A glutamine on one helix of the target, a YlbF family regulator, sat at the centre of this site, hydrogen-bonded to three backbone positions of the starting nanobody. Around it lay leucines and isoleucines, bordered by several glutamates and a lysine.

Target sequence: MVIDPRFYKEQVEELGIEGIEIDPSSEEEALRILREVEDAIRNLKRIRYNLHMDMRLIRREYLEKMRDPDIRGDVKRRRALMDERDNLLGPYEGVDRIIDTLLEQLEEASIFLREYAGLEIASTEEW

Starting nanobody: QVQLQESGGGLVQPGSSLRLSCAASGFIFGARAMAWVRQAPGKGPEWVSSISGLDGDTWYATSVKGRFSISRDNPSKTLYLQMNSLRPEDSAVYYCARIKSTGSSFEIIYRGQGTQVTVSS

Predicted structure:
């Protein structure tokens, strides 16, 4: 039903974000880097959406288990199910935090690159 | 532009501990493999420890394994080296470095200006 969270981490790794340098030497280079940054952002958001859908399915499954009258009235069994749910969710939450950090840094980079390219575009209006 | 700024070095006695920090900017820190490299006077550079970008996997030179601990805080773009049980032979300038992972080997791409660690009685 849900994808193993290691596969989500592999999808993040395959984006090659580690190779993106935020050090343009020209307007043209800034625009190329910006495309790489924007592509990475789009792909991370798609991965995060799918990751969140799997987490929602896990939460829904455990909510249904807790509706059982024998579970609902038993504090110990209810706690055990919550612990089991949390153990399953932990690795997904780890990947989610990785994605959030990368998105924040990529969005900072995109702002810088747009300003750099905008200044270069304004100067080409003189020809 | 890439910047790496090390701090936390100093003069300490044998057996002491120090924690080095490295502030990074100009690249997507959270995705980049990083390392500590040291250089003693009159010697070539010596790799100390590495940490992967996403997984946080760590590696150590035999000379420091069990005494040193590399870590990172990706949100704050900071790399750390916790150095315990310091010995006189650990005295060196310590550099934070960006590395390129090429499977079983690493290539240093950029390093900072370094921070001096001196272990002396």
């Amino acid at each position: 039903m849900v994808i193993d969270p290691r596969f989500y981490k592999e999808q993040v790794e395959e984006l090659g974000i580690e190779g993106i340098e935020i050090d343009p030497s020209s307007e043209e280079e800034a625009l190329r880097i910006l495309r790489e940054v924007e592509d990475a952002i789009r792909n991370l958001k798609r991965i995060r959406y799918n990751l969140h859908m799997d987490m929602r399915l896990i939460r829904r499954e455990y909510l249904e288990k807790m509706r059982d009258p024998d579970i609902r009235g038993d504090v110990k069994r209810r706690r055990a199910l919550m612990d089991e749910r949390d153990n399953l969710l932990g690795p997904y939450e780890g990947v989610d935090r990785i994605i959030d950090t990368l998105l924040e840094q990529l969005e900072e980079a995109s702002i810088f690159l747009r300003e750099y390219a905008g200044l270069e575009i304004a100067s080409t209006e003189e020809w | 532009q890439v910047q790496l700024q090390e701090s936390g070095g100093g003069l300490v006695q044998p057996g002491s501990s120090l924690r080095l920090s490295c502030a990074a900017s100009g690249f997507i820190f959270g995705a980049r493999a990083m390392a500590w490299v040291r250089q003693a006077p009159g010697k070539g550079p010596e790799w100390v420890s590495s940490i992967s970008g996403l997984d946080g996997d760590t590696w150590y030179a035999t000379s420091v394994k069990g005494r040193f601990s590399i870590s990172r805080d990706n949100p704050s773009k900071t790399l750390y080296l916790q150095m315990n049980s310091l010995r006189p032979e650990d005295s060196a300038v310590y550099y934070c470095a960006r590395i390129k992972s090429t499977g079983s080997s690493f290539e240093i791409i950029y390093r900072g200006q370094g921070t001096q660690v001196t272990v002396s009685s």

All structures and effects on binding described here were computed predictions, and none was measured. Residues are numbered sequentially along each chain, without an antibody scheme.

## Round 1: Phe27→Val

Incorporating Phe27→Val in the binder's CDR1 was predicted to reduce affinity. The phenylalanine had only grazed the target loop of Ile20, Glu21 and Ile22. The variant could not be placed reliably, so its contacts offered no explanation.

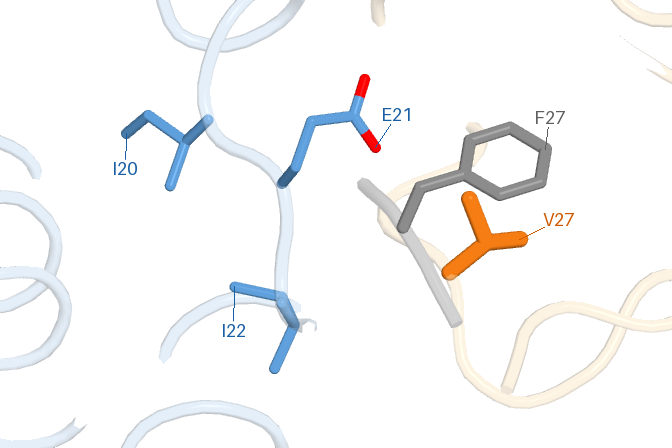
Phe27→Val beside target Ile20, Glu21 and Ile22, with the old side chain gray, the new one orange and target residues blue. Dashes in these pictures mark polar contacts in a single prediction; the text follows the consensus of the predictions, so the two can differ.

## Round 2: Ala31→Lys

Modelling suggested that, upon Ala31→Lys, the binder lost much of its affinity. This CDR1 alanine had rested against target Ile17 and Glu18. No dependable pose emerged with lysine, whose long, charged side chain probably could not fit there.

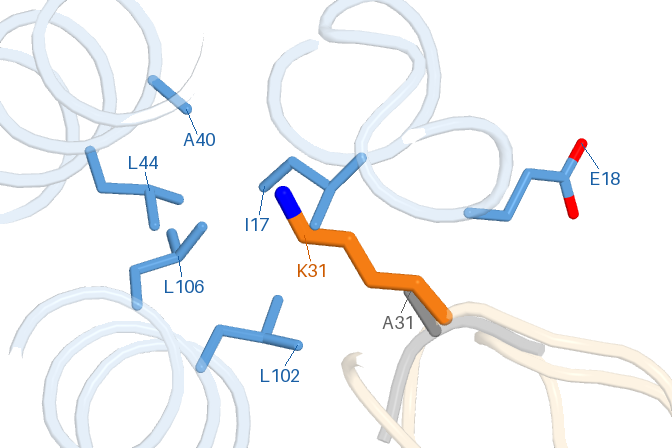
Ala31→Lys laid onto the earlier pose, near target Ile17, Glu18, Leu102 and Leu106.

## Round 3: Phe29→Leu

Phe29→Leu in CDR1 made the nanobody a worse predicted binder. The backbone hydrogen bond to target Gln105, the central glutamine, survived. Binder Lys77 stopped packing against that glutamine while binder Leu54 and Asn74 gained contacts, a mixed exchange that did not clearly explain the loss.

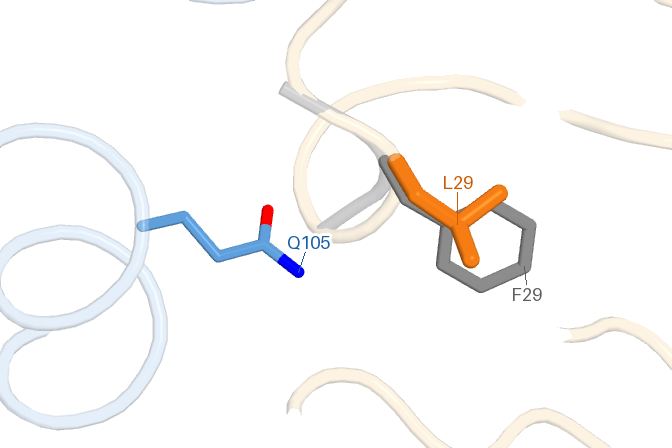
Phe29→Leu beside target Gln105.

## Round 4: Gly30→Asn

Introducing Gly30→Asn sharply lowered predicted binding. This CDR1 glycine had supplied another backbone hydrogen bond to target Gln105, and the variant had no trustworthy pose. Asparagine may have been too bulky or polar so close to the helix.

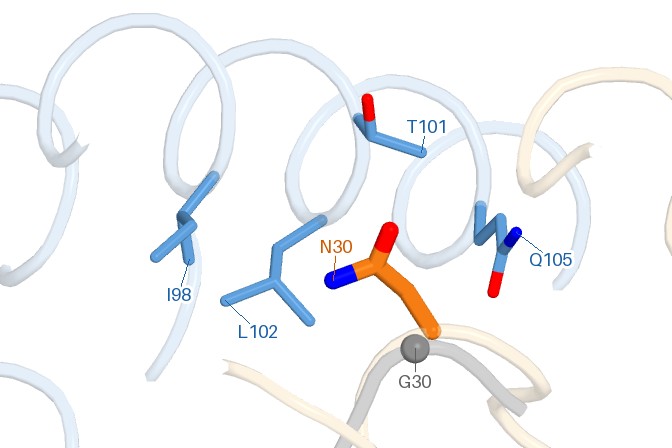
Gly30→Asn near target Ile98, Thr101, Leu102 and Gln105.

## Round 5: Gly30→Ala

Incorporating Gly30→Ala boosted predicted affinity, and this variant replaced the start as the incumbent. The bond to target Gln105 persisted, and no new contact accounted for the gain. A methyl group may have steadied the loop while fitting where asparagine could not.

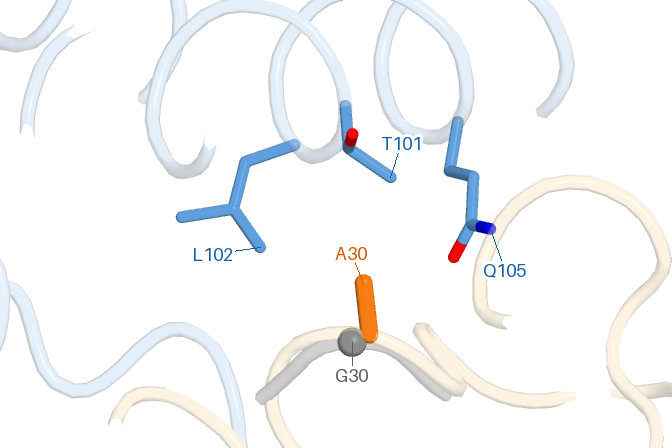
Gly30→Ala near target Thr101, Leu102 and Gln105.

## Round 6: Phe27→Met

Modelling suggested that Phe27→Met cost the binder affinity. Methionine merely brushed target Gln105, and the backbone hydrogen bond between binder Gly26 and target Ile22 disappeared. Binder Ala30 and Arg32 gained contacts, but the flexible replacement apparently found no firm seat of its own.

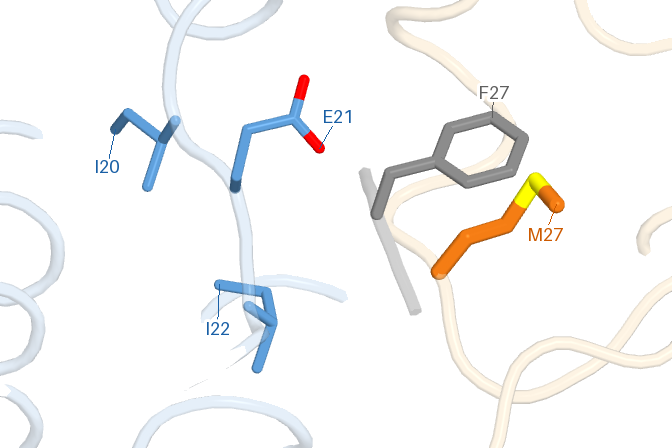
Phe27→Met beside target Ile20, Glu21 and Ile22.

## Round 7: Ala31→Leu

Ala31→Leu made the nanobody bind far worse in the model. Leucine kept alanine's contacts with target Ile17 and Glu18 and even reached Leu102, but binder Gly26 and Ile28 both lost hold of target Ile22. Together with the lysine result, this suggested a tight space in which extra bulk displaced the rest of CDR1.

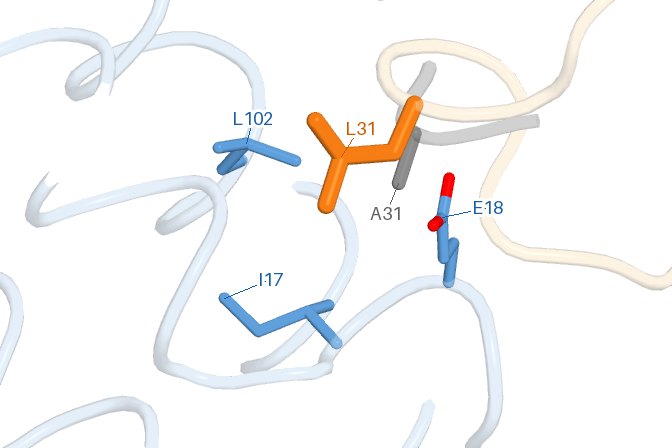
Ala31→Leu among target Ile17, Glu18 and Leu102.

## Round 8: Phe27→His

Introducing Phe27→His raised predicted binding, and His27 joined Ala30 in the incumbent. Where phenylalanine had skimmed the surface, histidine packed against target Ile22, Ala109 and Phe112. The smaller, polar ring seemed to sit better between loop and helix. Binder Gly26 lost its hydrogen bond, but binder Arg32 and Arg98 gained bonds to the target backbone at Ile20 and Glu18, respectively.

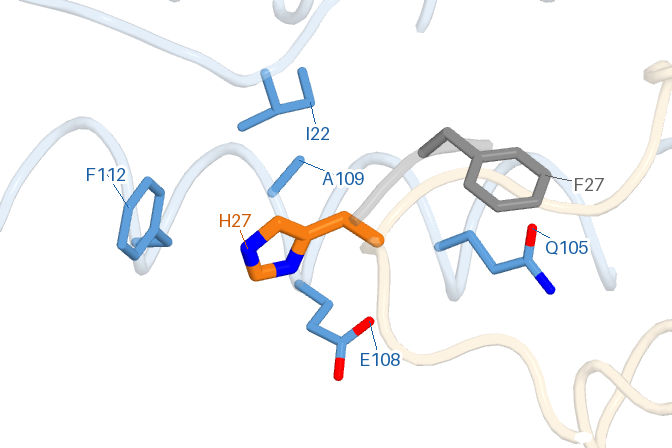
Phe27→His, with the old binder laid onto the new pose, near target Ile22, Ala109 and Phe112.

## Round 9: His27→Val

Incorporating His27→Val was predicted to reduce affinity greatly. Valine lay against target Glu108 and Ala109, giving up Ile22 and Phe112, and binder Arg32 lost its bond to the backbone of target Glu18. A short, branched side chain presumably could not span the gap as the ring had.

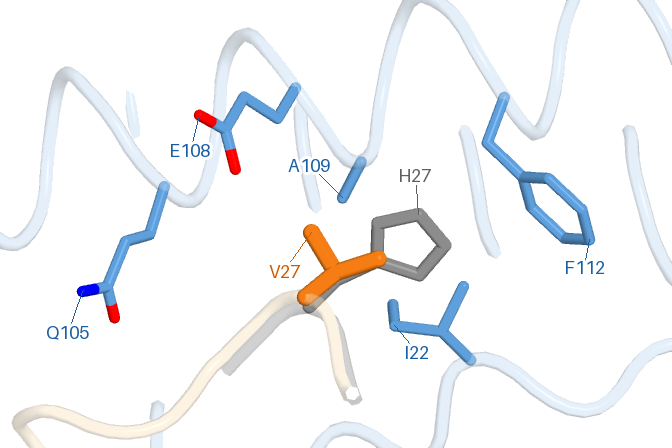
His27→Val near target Ile22, Glu108, Ala109 and Phe112.

## Round 10: Ile28→Ala

Upon Ile28→Ala, the modelled binder lost affinity. This CDR1 isoleucine had nestled against target Ile22, Gln105 and Leu106, which alanine scarcely reached. The salt bridge from binder Arg32 to target Glu21 also went, so hydrophobic bulk here probably anchored neighbouring residues too.

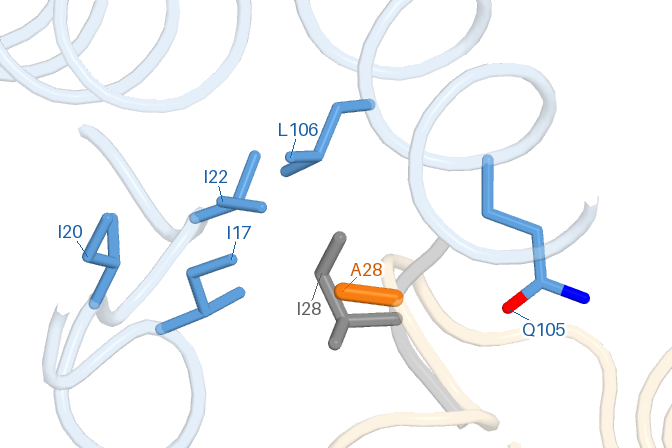
Ile28→Ala among target Ile22, Gln105 and Leu106.

## Round 11: Phe29→Asn

Phe29→Asn made predicted binding far worse. The backbone bond to target Gln105 again held, but binder Ala30, Pro75 and Lys77 lost their packing against target Leu102, Thr101 and Gln105, respectively. Since leucine had also fallen short, the aromatic ring may have braced CDR1 and the adjacent framework from within the nanobody.

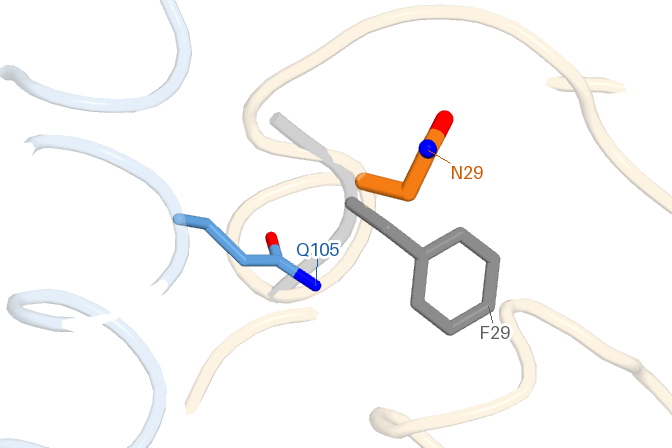
Phe29→Asn beside target Gln105.

## Round 12: Ala33→Gly

Introducing Ala33→Gly left predicted binding essentially intact. Neither residue made a lasting target contact from this CDR1 position, consistent with a methyl group that added little to the interface. The incumbent kept alanine.

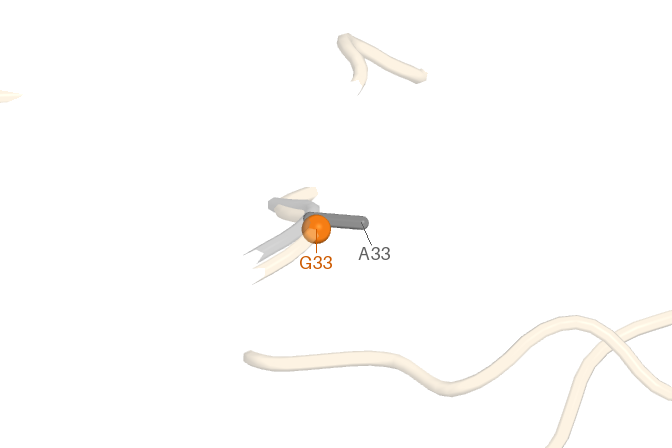
Ala33→Gly, with no target residue close enough to be drawn.

## Round 13: His27→Asn

Incorporating His27→Asn reduced computed affinity. Asparagine preserved the packing against target Ile22 and Ala109 but missed Phe112. An amide can mimic some of histidine's polarity, so the loss pointed to the value of a ring meeting that aromatic side chain.

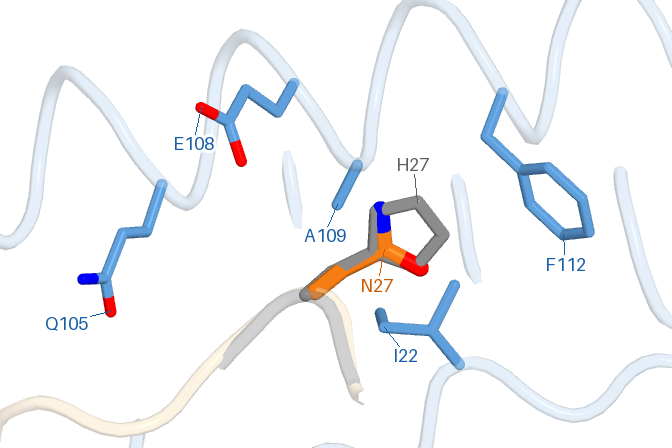
His27→Asn near target Ile22, Ala109 and Phe112.

## Round 14: Asp55→Tyr

Modelling suggested that, upon Asp55→Tyr in CDR2, the binder gained affinity, and the mutation was carried forward. Aspartate had formed a salt bridge with target Lys9 but sat near the like charge of Glu13. Tyrosine packed against both and extended to target Val95 and Ile98. Relief of repulsion and broader hydrophobic contact plausibly outweighed the lost salt bridge.

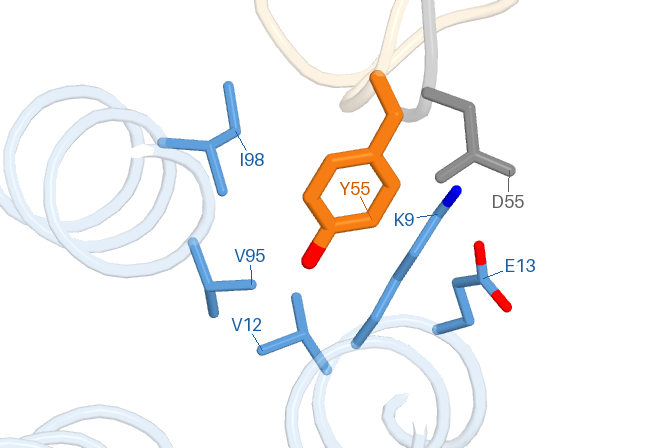
Asp55→Tyr among target Lys9, Glu13, Val95 and Ile98.

## Round 15: Arg32→Asn

Arg32→Asn in CDR1 made the nanobody a poorer predicted binder. Arginine had hydrogen-bonded to the target backbone at Glu18 and Ile20, whereas asparagine made only glancing contact with Glu18. It probably lacked the reach, and a bond gained by binder Arg98 did not appear to compensate.

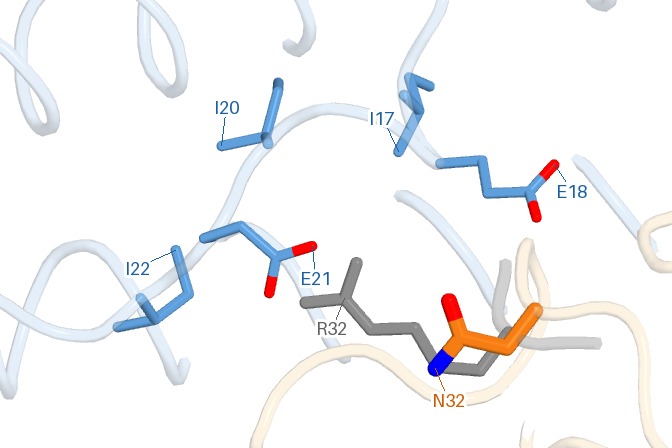
Arg32→Asn near target Glu18, Ile20 and Glu21.

## Round 16: Leu54→Phe

Introducing Leu54→Phe in CDR2 left computed binding about the same, and the incumbent kept leucine. Both side chains touched target Leu102, but phenylalanine exchanged Glu13 and Ile98 for Val12, Ile17 and Glu18. This patch seemed broad enough to accept either hydrophobe.

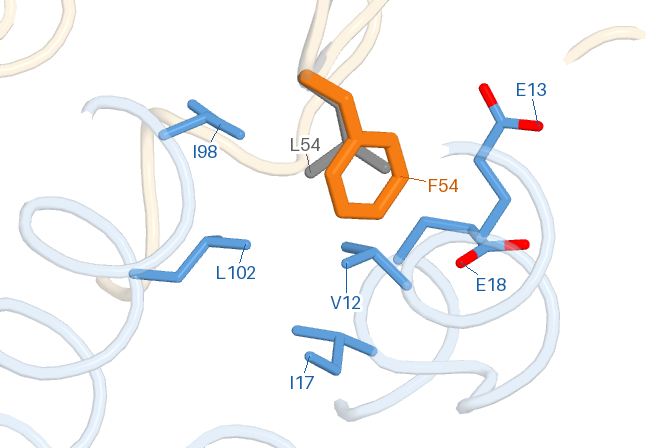
Leu54→Phe among target Val12, Glu13, Ile17, Glu18, Ile98 and Leu102.

## What the target wants from a binder

The best design combined Phe27→His/Gly30→Ala/Asp55→Tyr and was predicted to bind far better than the start.

Final nanobody: QVQLQESGGGLVQPGSSLRLSCAASGHIFAARAMAWVRQAPGKGPEWVSSISGLYGDTWYATSVKGRFSISRDNPSKTLYLQMNSLRPEDSAVYYCARIKSTGSSFEIIYRGQGTQVTVSS

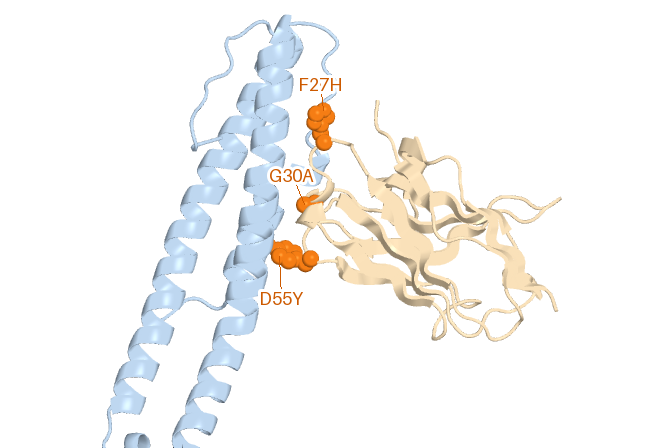
The final complex, with the target pale blue, the binder pale orange and side chains that differ from the start as orange spheres.

The predictions favoured a binder that held target Gln105 through the backbone of positions 29, 30 and 74, with closely fitted CDR1 side chains around it. That meant histidine at 27 against target Ile22 and Phe112, a substantial hydrophobe at 28, phenylalanine at 29, alanine at 30 and 31, and arginine at 32 to reach the target backbone.

In CDR2 they favoured leucine or phenylalanine at 54 and tyrosine over aspartate at 55. Salt bridges from framework Lys77 to target Glu108, and from CDR3 Arg98 and Lys100 to target Glu21, completed the modelled interface, although those binder positions were never varied.

The changes to avoid most, judged by predicted losses, were anything as large as asparagine at 30, leucine or lysine at 31, a small polar residue at 29, and valine in place of His27.